# Nanobody mutations against a bacterial Hsp20/alpha crystallin family protein

Target sequence: MARREIEELYWVAGDLATLAGELAIRRPRLASSREWEPRVDLIEEAHRFLLKAELAGVRSEDLSLQYNPENHAVVLRGTRLDGFEDLDPTGVHQLEISAGEFSRSIRLPDASIDPSGIRAQFRNGMLFVMVPKMSRVKVTRTLALNPF

Starting nanobody: QVQLVESGGGVVQPGRSLRLSCAASGSLSSFGLMGWYRQAPGKQRELVASIYNSGGGTNYADSVKGRFTISRDNSKNTMYLQMNSLKPEDTAVYYCYALDKNFWIAINGGNNQYWGQGTQVTVSS

On the target, a bacterial Hsp20/alpha crystallin family protein, the site includes a strand (Leu63 to Asn68), a short helix (Pro69, Glu70) and the stretch from Ser112 to Ile118. The nanobody's CDR3 runs along the strand, CDR1 and CDR2 meet the helix, and framework residues lie against target Asp114 and Ser116. Numbering is sequential along each chain, without an antibody scheme.

All structures and binding changes here are predictions, with nothing measured. Each candidate mutates the parent, the best nanobody so far, and is compared with it.

## Tyr97 to Glu, Asp100 to Lys, Asn102 to Met

What follows from rearranging charge in CDR3?

Result: A large predicted loss, with no reliable pose. The parent's Tyr97 rests against target Pro115 and Ser116, while Asp100 and Asn102 only graze the target. Glutamate may suit that proline poorly, but no mutation is isolated.

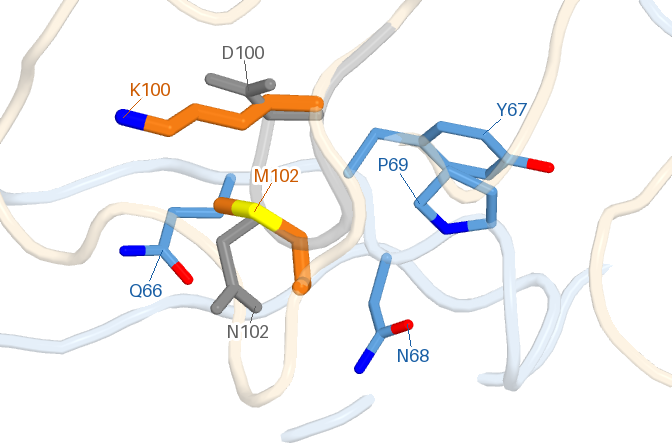
Asn102 to Met and Asp100 to Lys, overlaid on the parent's pose near target Gln66, Tyr67 and Pro69, with old side chains gray, new ones orange and target residues blue. Only one of the repeated predictions is pictured each time, with dashes for its possible hydrogen bonds; the text counts only contacts that most of the models share.

## Tyr52 to Arg

How does a positive charge fare here in CDR2?

Result: Computed binding goes down. Tyrosine lies against target Pro69, whereas arginine meets Glu70. Binder Leu33 and Leu99 also lose contacts. A flat ring probably serves the proline better than a flexible, charged chain.

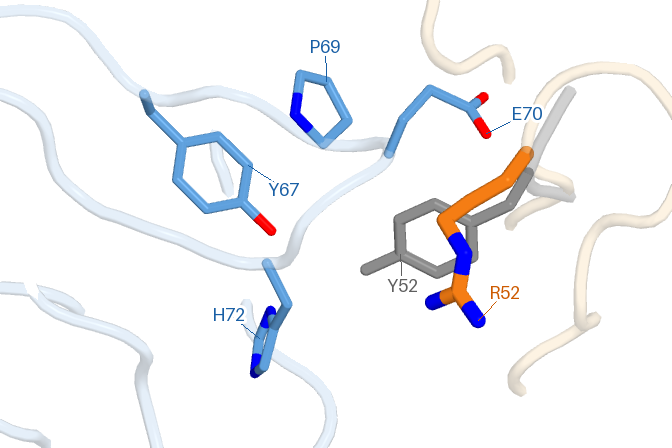
Tyr52 to Arg near target Pro69 and Glu70.

## Asn102 to Trp

What does a large ring do at this CDR3 position?

Result: The candidate is a much poorer predicted binder and cannot be placed confidently. Asparagine only brushes target Gln66, so lost contact explains little. Tryptophan may crowd the strand or alter the loop.

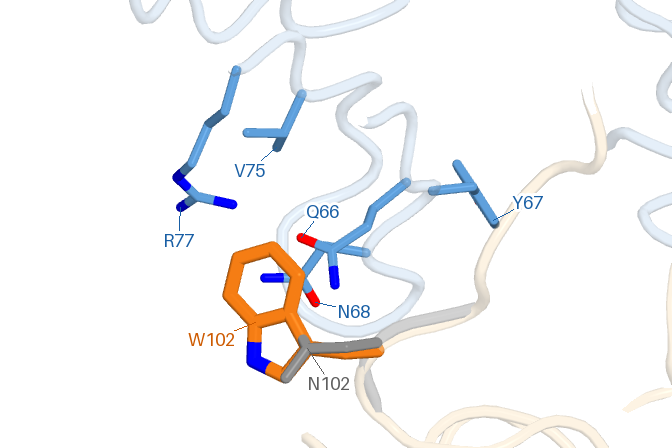
Asn102 to Trp near target Gln66, Tyr67 and Asn68.

## Tyr52 to His, Ser54 to Leu, Ile105 to Phe

What happens when CDR2 and CDR3 change together?

Result: Affinity is expected to fall. His52 stays on target Pro69 and adds a hydrogen bond to its backbone, Leu54 still meets target Glu70, and Phe105 keeps isoleucine's contacts with target Leu65 and Ile118. The contacts do not explain the loss.

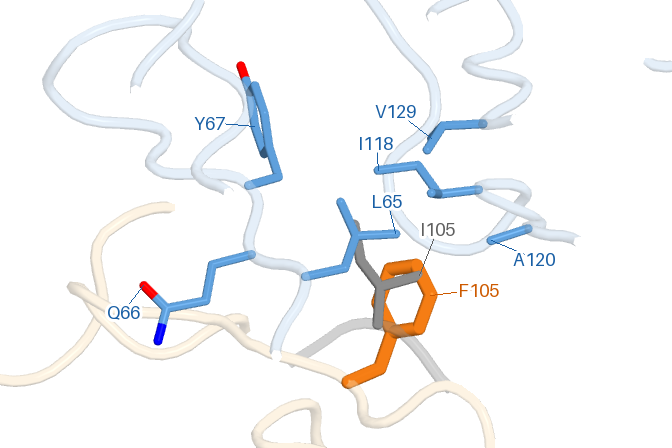
Ile105 to Phe near target Leu65 and Ile118.

## Tyr52 to Thr, Leu99 to Phe, Asn108 to Thr

What if CDR2 gives up a ring and CDR3 gains one?

Result: A predicted loss, and the pose is uncertain. The parent's Tyr52 and Leu99 both cover target Pro69, while Asn108 has no stable partner. Reshaping both sides of that cover may spoil the fit.

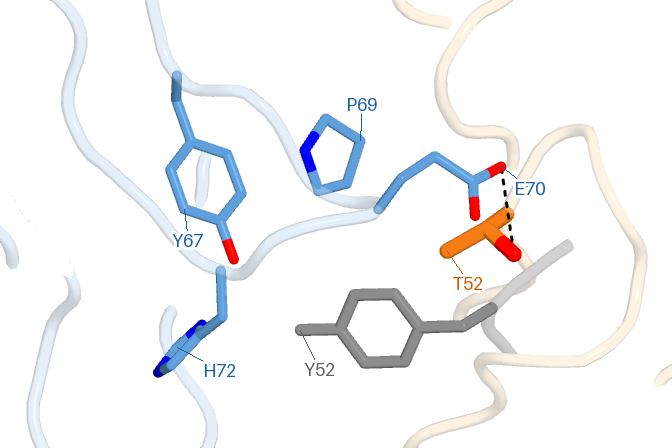
Tyr52 to Thr near target Tyr67 and Pro69.

## Tyr52 to Leu, Tyr97 to Lys, Asn108 to Thr

How does the nanobody respond to replacing these tyrosines and Asn108?

Result: Computed binding drops sharply, leaving no dependable pose. The tyrosines lie against target Pro69 and Pro115, respectively. Aromatic faces pair well with proline, so removing them is a plausible cause.

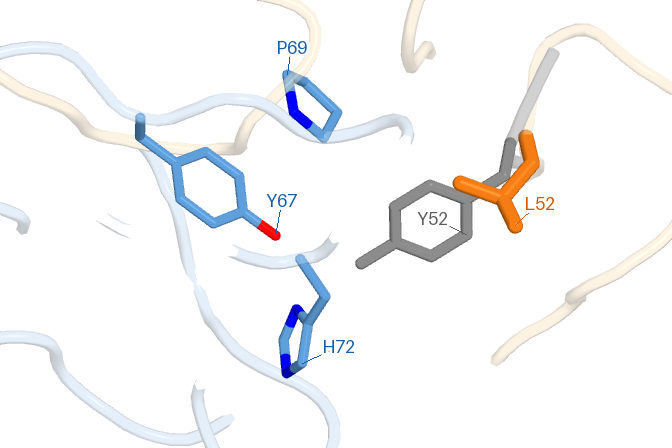
Tyr52 to Leu, overlaid on the parent's pose near target Tyr67 and Pro69.

## Gly32 to Asn, Ser54 to Gly, Asp100 to Ser

What comes of small substitutions across the CDRs?

Result: This is a far poorer predicted binder, with no trustworthy placement. In the parent, Ser54 meets target Glu70, while Gly32 and Asp100 skim Pro69. Such light contacts explain little, though exchanging glycines could change loop shapes.

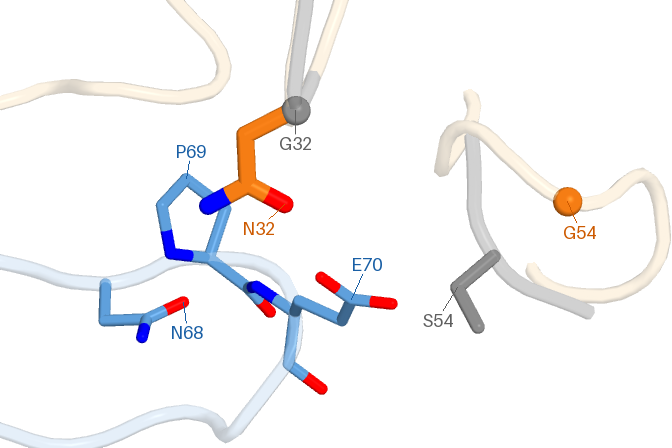
Gly32 to Asn and Ser54 to Gly, overlaid on the parent's pose near target Pro69 and Glu70.

## Lys101 to Asn, Phe103 to Asn, Trp104 to Tyr

What do smaller side chains do midway along CDR3?

Result: Predicted binding is essentially unchanged, and the parent stays. Asn101 remains peripheral. Position 103 trades its backbone hydrogen bond with target Tyr67 for one to Gln66, and Tyr104 meets target Gln66 and Arg77 where tryptophan met Ser64 and Gln66. These new contacts may offset those lost, including binder Ile105's packing against target Leu65.

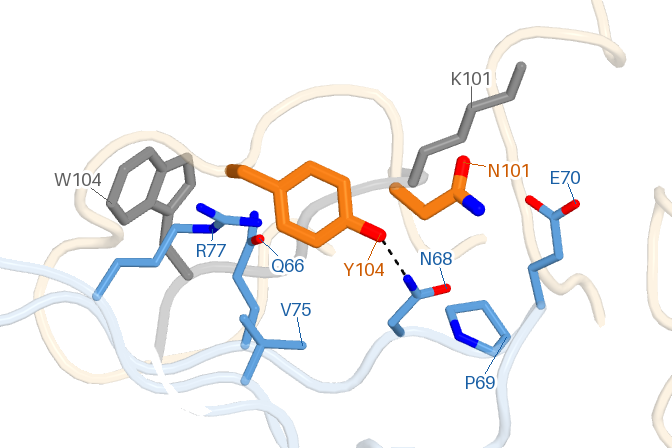
Trp104 to Tyr and Lys101 to Asn near target Gln66, Asn68 and Arg77, with the parent overlaid on the new pose.

## Leu99 to Ile

Does the position of a side-chain branch matter in CDR3?

Result: A large predicted gain, making this the new parent. Isoleucine touches the same target residues as leucine, Tyr67, Pro69 and Pro115, and binder Phe103 now reaches Pro115 too. Branching nearer the backbone may steady the loop or fit this nonpolar patch more closely.

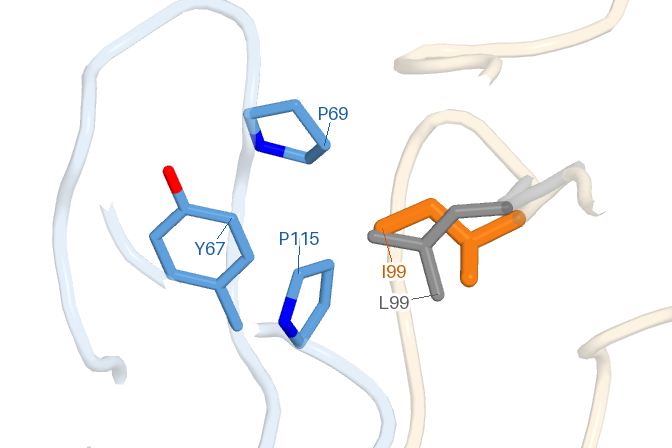
Leu99 to Ile among target Tyr67, Pro69 and Pro115.

## Phe103 to Tyr, Trp104 to Lys, Asn108 to Asp

What do an added hydroxyl and new charges do in CDR3?

Result: Computed binding goes up, and all three mutations carry forward. Tyr103 keeps phenylalanine's contacts, reaches target Ile118 and hydrogen-bonds to the backbone of target Pro115. Lys104 largely gives up tryptophan's contact with the strand. Asp108 gains a backbone-to-backbone hydrogen bond with target Ala120, and binder Ile107 meets target Leu127. The loop may be better seated, though the credit cannot be divided.

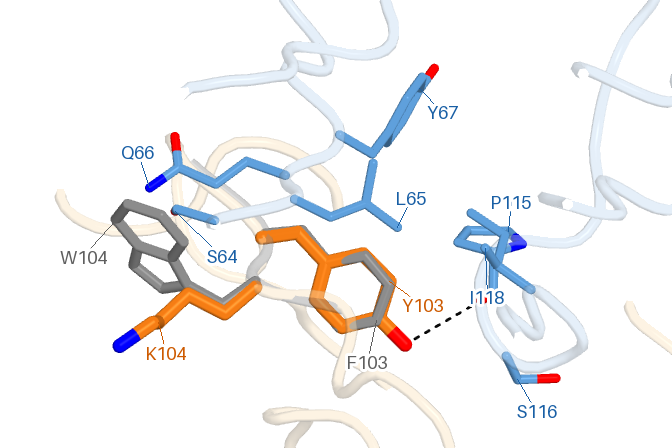
Phe103 to Tyr and Trp104 to Lys near target Gln66, Tyr67, Pro115 and Ile118.

## Gly32 to Ser, Ser54 to Asp, Lys104 to Asn

How does a polar substitution in each CDR play out?

Result: The mutations are expected to reduce affinity greatly. Ser32 gains contact with target Pro69 and Glu70, and Asn104 hydrogen-bonds to target Gln66. However, Asp54 leaves target Glu70, perhaps through charge repulsion, and binder Leu33, Tyr103 and Ile107 each lose packing.

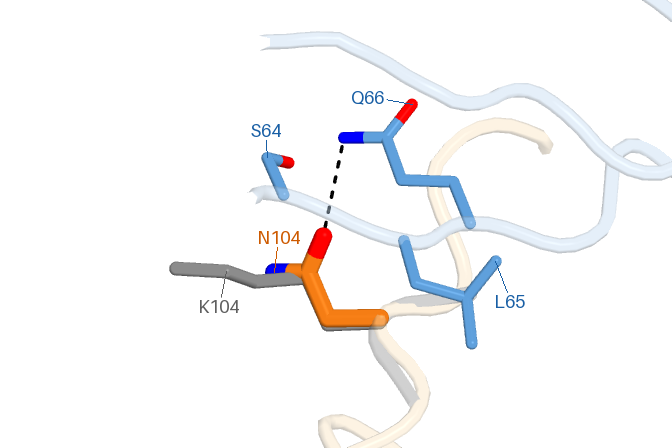
Lys104 to Asn near target Leu65 and Gln66.

## Tyr103 to Asn

What does a small amide do in place of this CDR3 ring?

Result: A large predicted loss, without a credible pose. Asparagine probably cannot span target Tyr67, Pro115 and Ile118 as tyrosine does. It was tolerated earlier alongside other mutations, when the ring made fewer contacts, so the cost seems to depend on the surrounding loop.

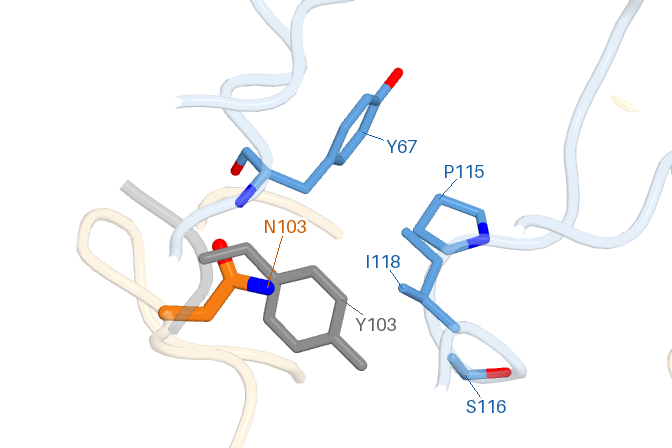
Tyr103 to Asn near target Tyr67, Pro115 and Ile118.

## Tyr52 to Phe, Ser54 to Asp, Asp108 to Asn

What if CDR2 loses a hydroxyl and takes an acid from CDR3?

Result: Computed binding falls steeply. The pose shifts, Phe52 only grazes target Pro69, and Asp54 again leaves target Glu70. Asn108 keeps the bond to target Ala120 and adds contact with Phe122, but binder Leu33 and Tyr37 lose contacts. The CDR2 mutations are plausible causes, though neither is isolated.

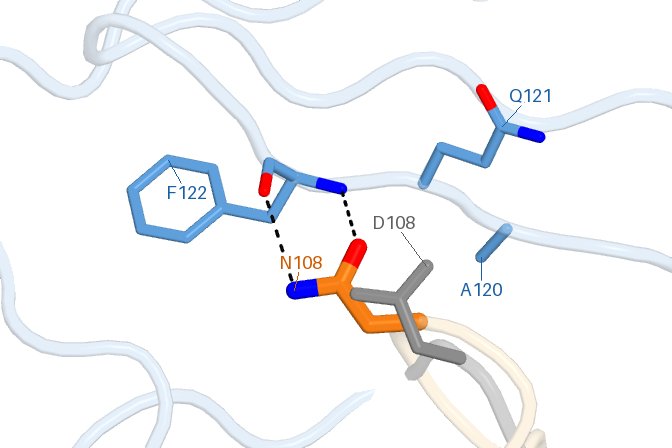
Asp108 to Asn near target Ala120 and Phe122.

## Gly57 to Lys, Tyr103 to Phe, Gln113 to Ile

How does a less polar CDR3 fare with a lysine in CDR2?

Result: The candidate is a better predicted binder and becomes the parent. Ile113 settles against target Pro115 and Ser116, which glutamine only skimmed. Phe103 loses contact with target Pro115 but keeps Tyr67 and Ile118. Binder Ile105 gains target Tyr67, while binder Leu33 and Tyr97 lose contacts. Position 57 still has no stable partner. Added nonpolar contact may explain the combined gain.

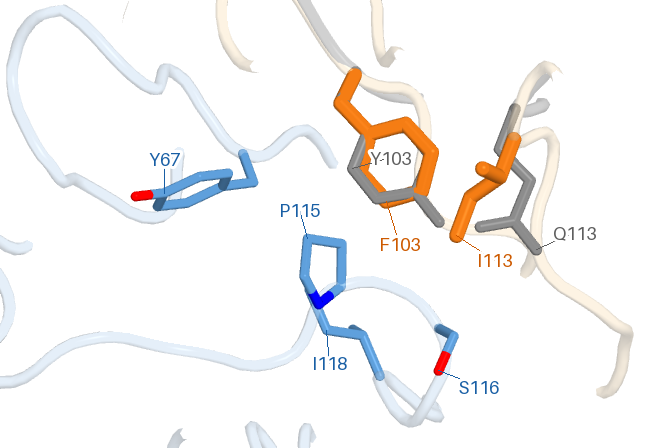
Tyr103 to Phe and Gln113 to Ile near target Tyr67, Pro115, Ser116 and Ile118.

## Asn111 to Tyr

What does a ring do in place of this CDR3 amide?

Result: A predicted loss. Asparagine hydrogen-bonds to the backbone of target Pro115 and Ser116. Tyrosine keeps only the Ser116 bond and leans against Ser116 and Arg119, while binder Ile105 loses target Tyr67. The compact amide probably fits this backbone better.

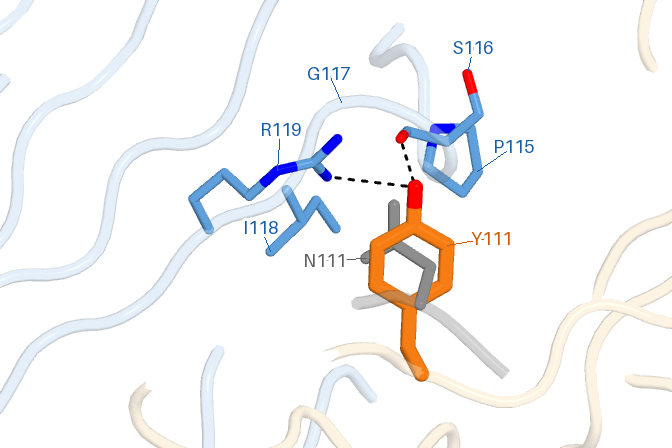
Asn111 to Tyr near target Pro115, Ser116 and Arg119.

## Asp108 to Asn

Does the charge at this CDR3 position matter on its own?

Result: Computed binding holds about level, so Asp108 stays. Both residues pair with target Ala120 through backbone atoms, which likely makes the charge unimportant.

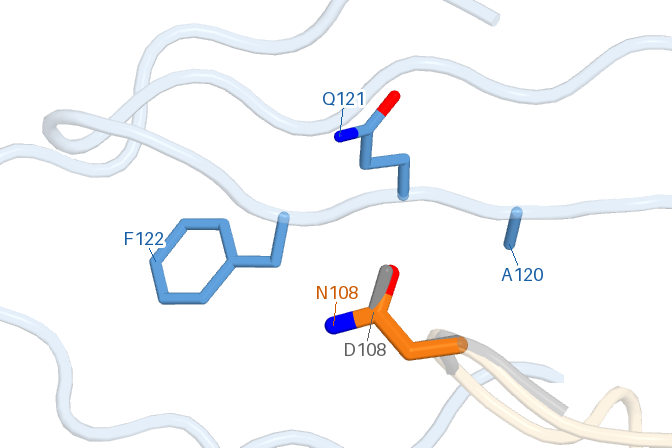
Asp108 to Asn near target Ala120 and Gln121.

## Tyr97 to Phe, Ile99 to Asn, Asp100 to Asn

What follows from redistributing polar groups early in CDR3?

Result: This is a much poorer predicted binder. Asn99 only brushes target Pro115, where isoleucine covered Tyr67, Pro69 and Pro115. Positions 97 and 100 lose their faint contacts, and binder Phe103 trades target Ile118 for Pro69. A polar residue in the nonpolar patch is the likeliest cause, although it is not tested alone.

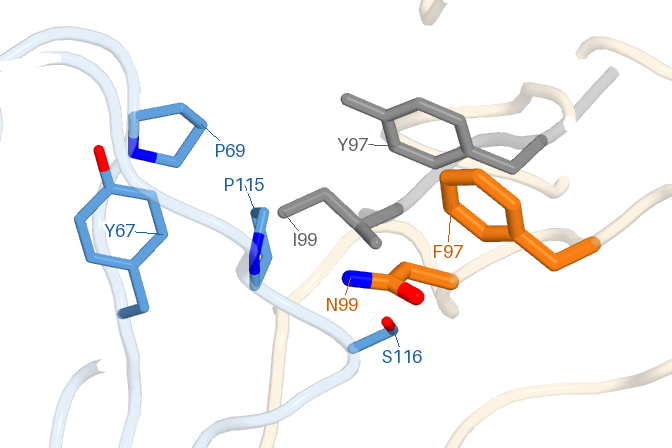
Ile99 to Asn and Tyr97 to Phe near target Tyr67, Pro69 and Pro115.

## The best design and what the target wants

Best nanobody: QVQLVESGGGVVQPGRSLRLSCAASGSLSSFGLMGWYRQAPGKQRELVASIYNSGGKTNYADSVKGRFTISRDNSKNTMYLQMNSLKPEDTAVYYCYAIDKNFKIAIDGGNNIYWGQGTQVTVSS

It differs from the start by Gly57 to Lys, Leu99 to Ile, Trp104 to Lys, Asn108 to Asp and Gln113 to Ile, with Phe103 restored. It is a far better predicted binder, with a confidently modelled interface.

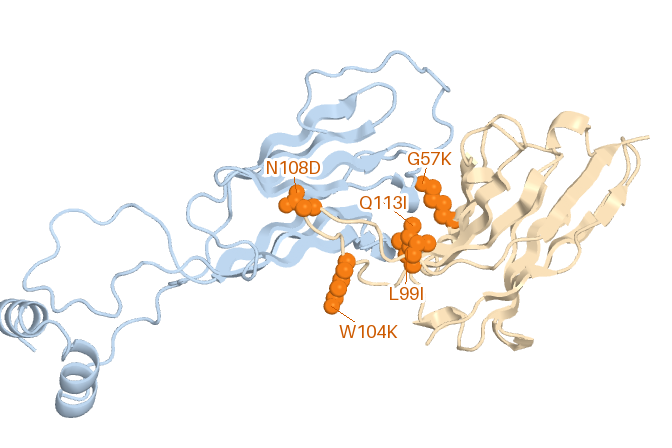
The final complex, with the target pale blue, the nanobody pale orange and side chains that differ from the start as orange spheres.

The predictions favor nonpolar cover for target Tyr67, Pro69, Pro115 and Ile118. On the binder, isoleucine at 99 has the clearest support, joined by an aromatic ring at 103, isoleucines at 105 and 113, and Tyr52 against target Pro69. Binder Ile107 extends the packing to target Leu63 and Phe122.

Hydrogen bonds hold this arrangement in the model. The backbone at binder positions 103, 105 and 108 pairs with target Tyr67, Leu65 and Ala120, and either aspartate or asparagine serves at 108. Binder Asn111 bonds to the backbone of target Pro115 and Ser116. Binder Tyr37 and Asn59, never varied, bond to target Asp114, Ser116 and Ser112.

The predictions disfavor arginine at binder position 52, tryptophan at 102, tyrosine at 111 and, in the improved loop, asparagine at 103. On weaker evidence from combined mutations, they also argue against other replacements for Tyr52, a charge at 97, a polar residue at 99, and an acid at 54 beside target Glu70.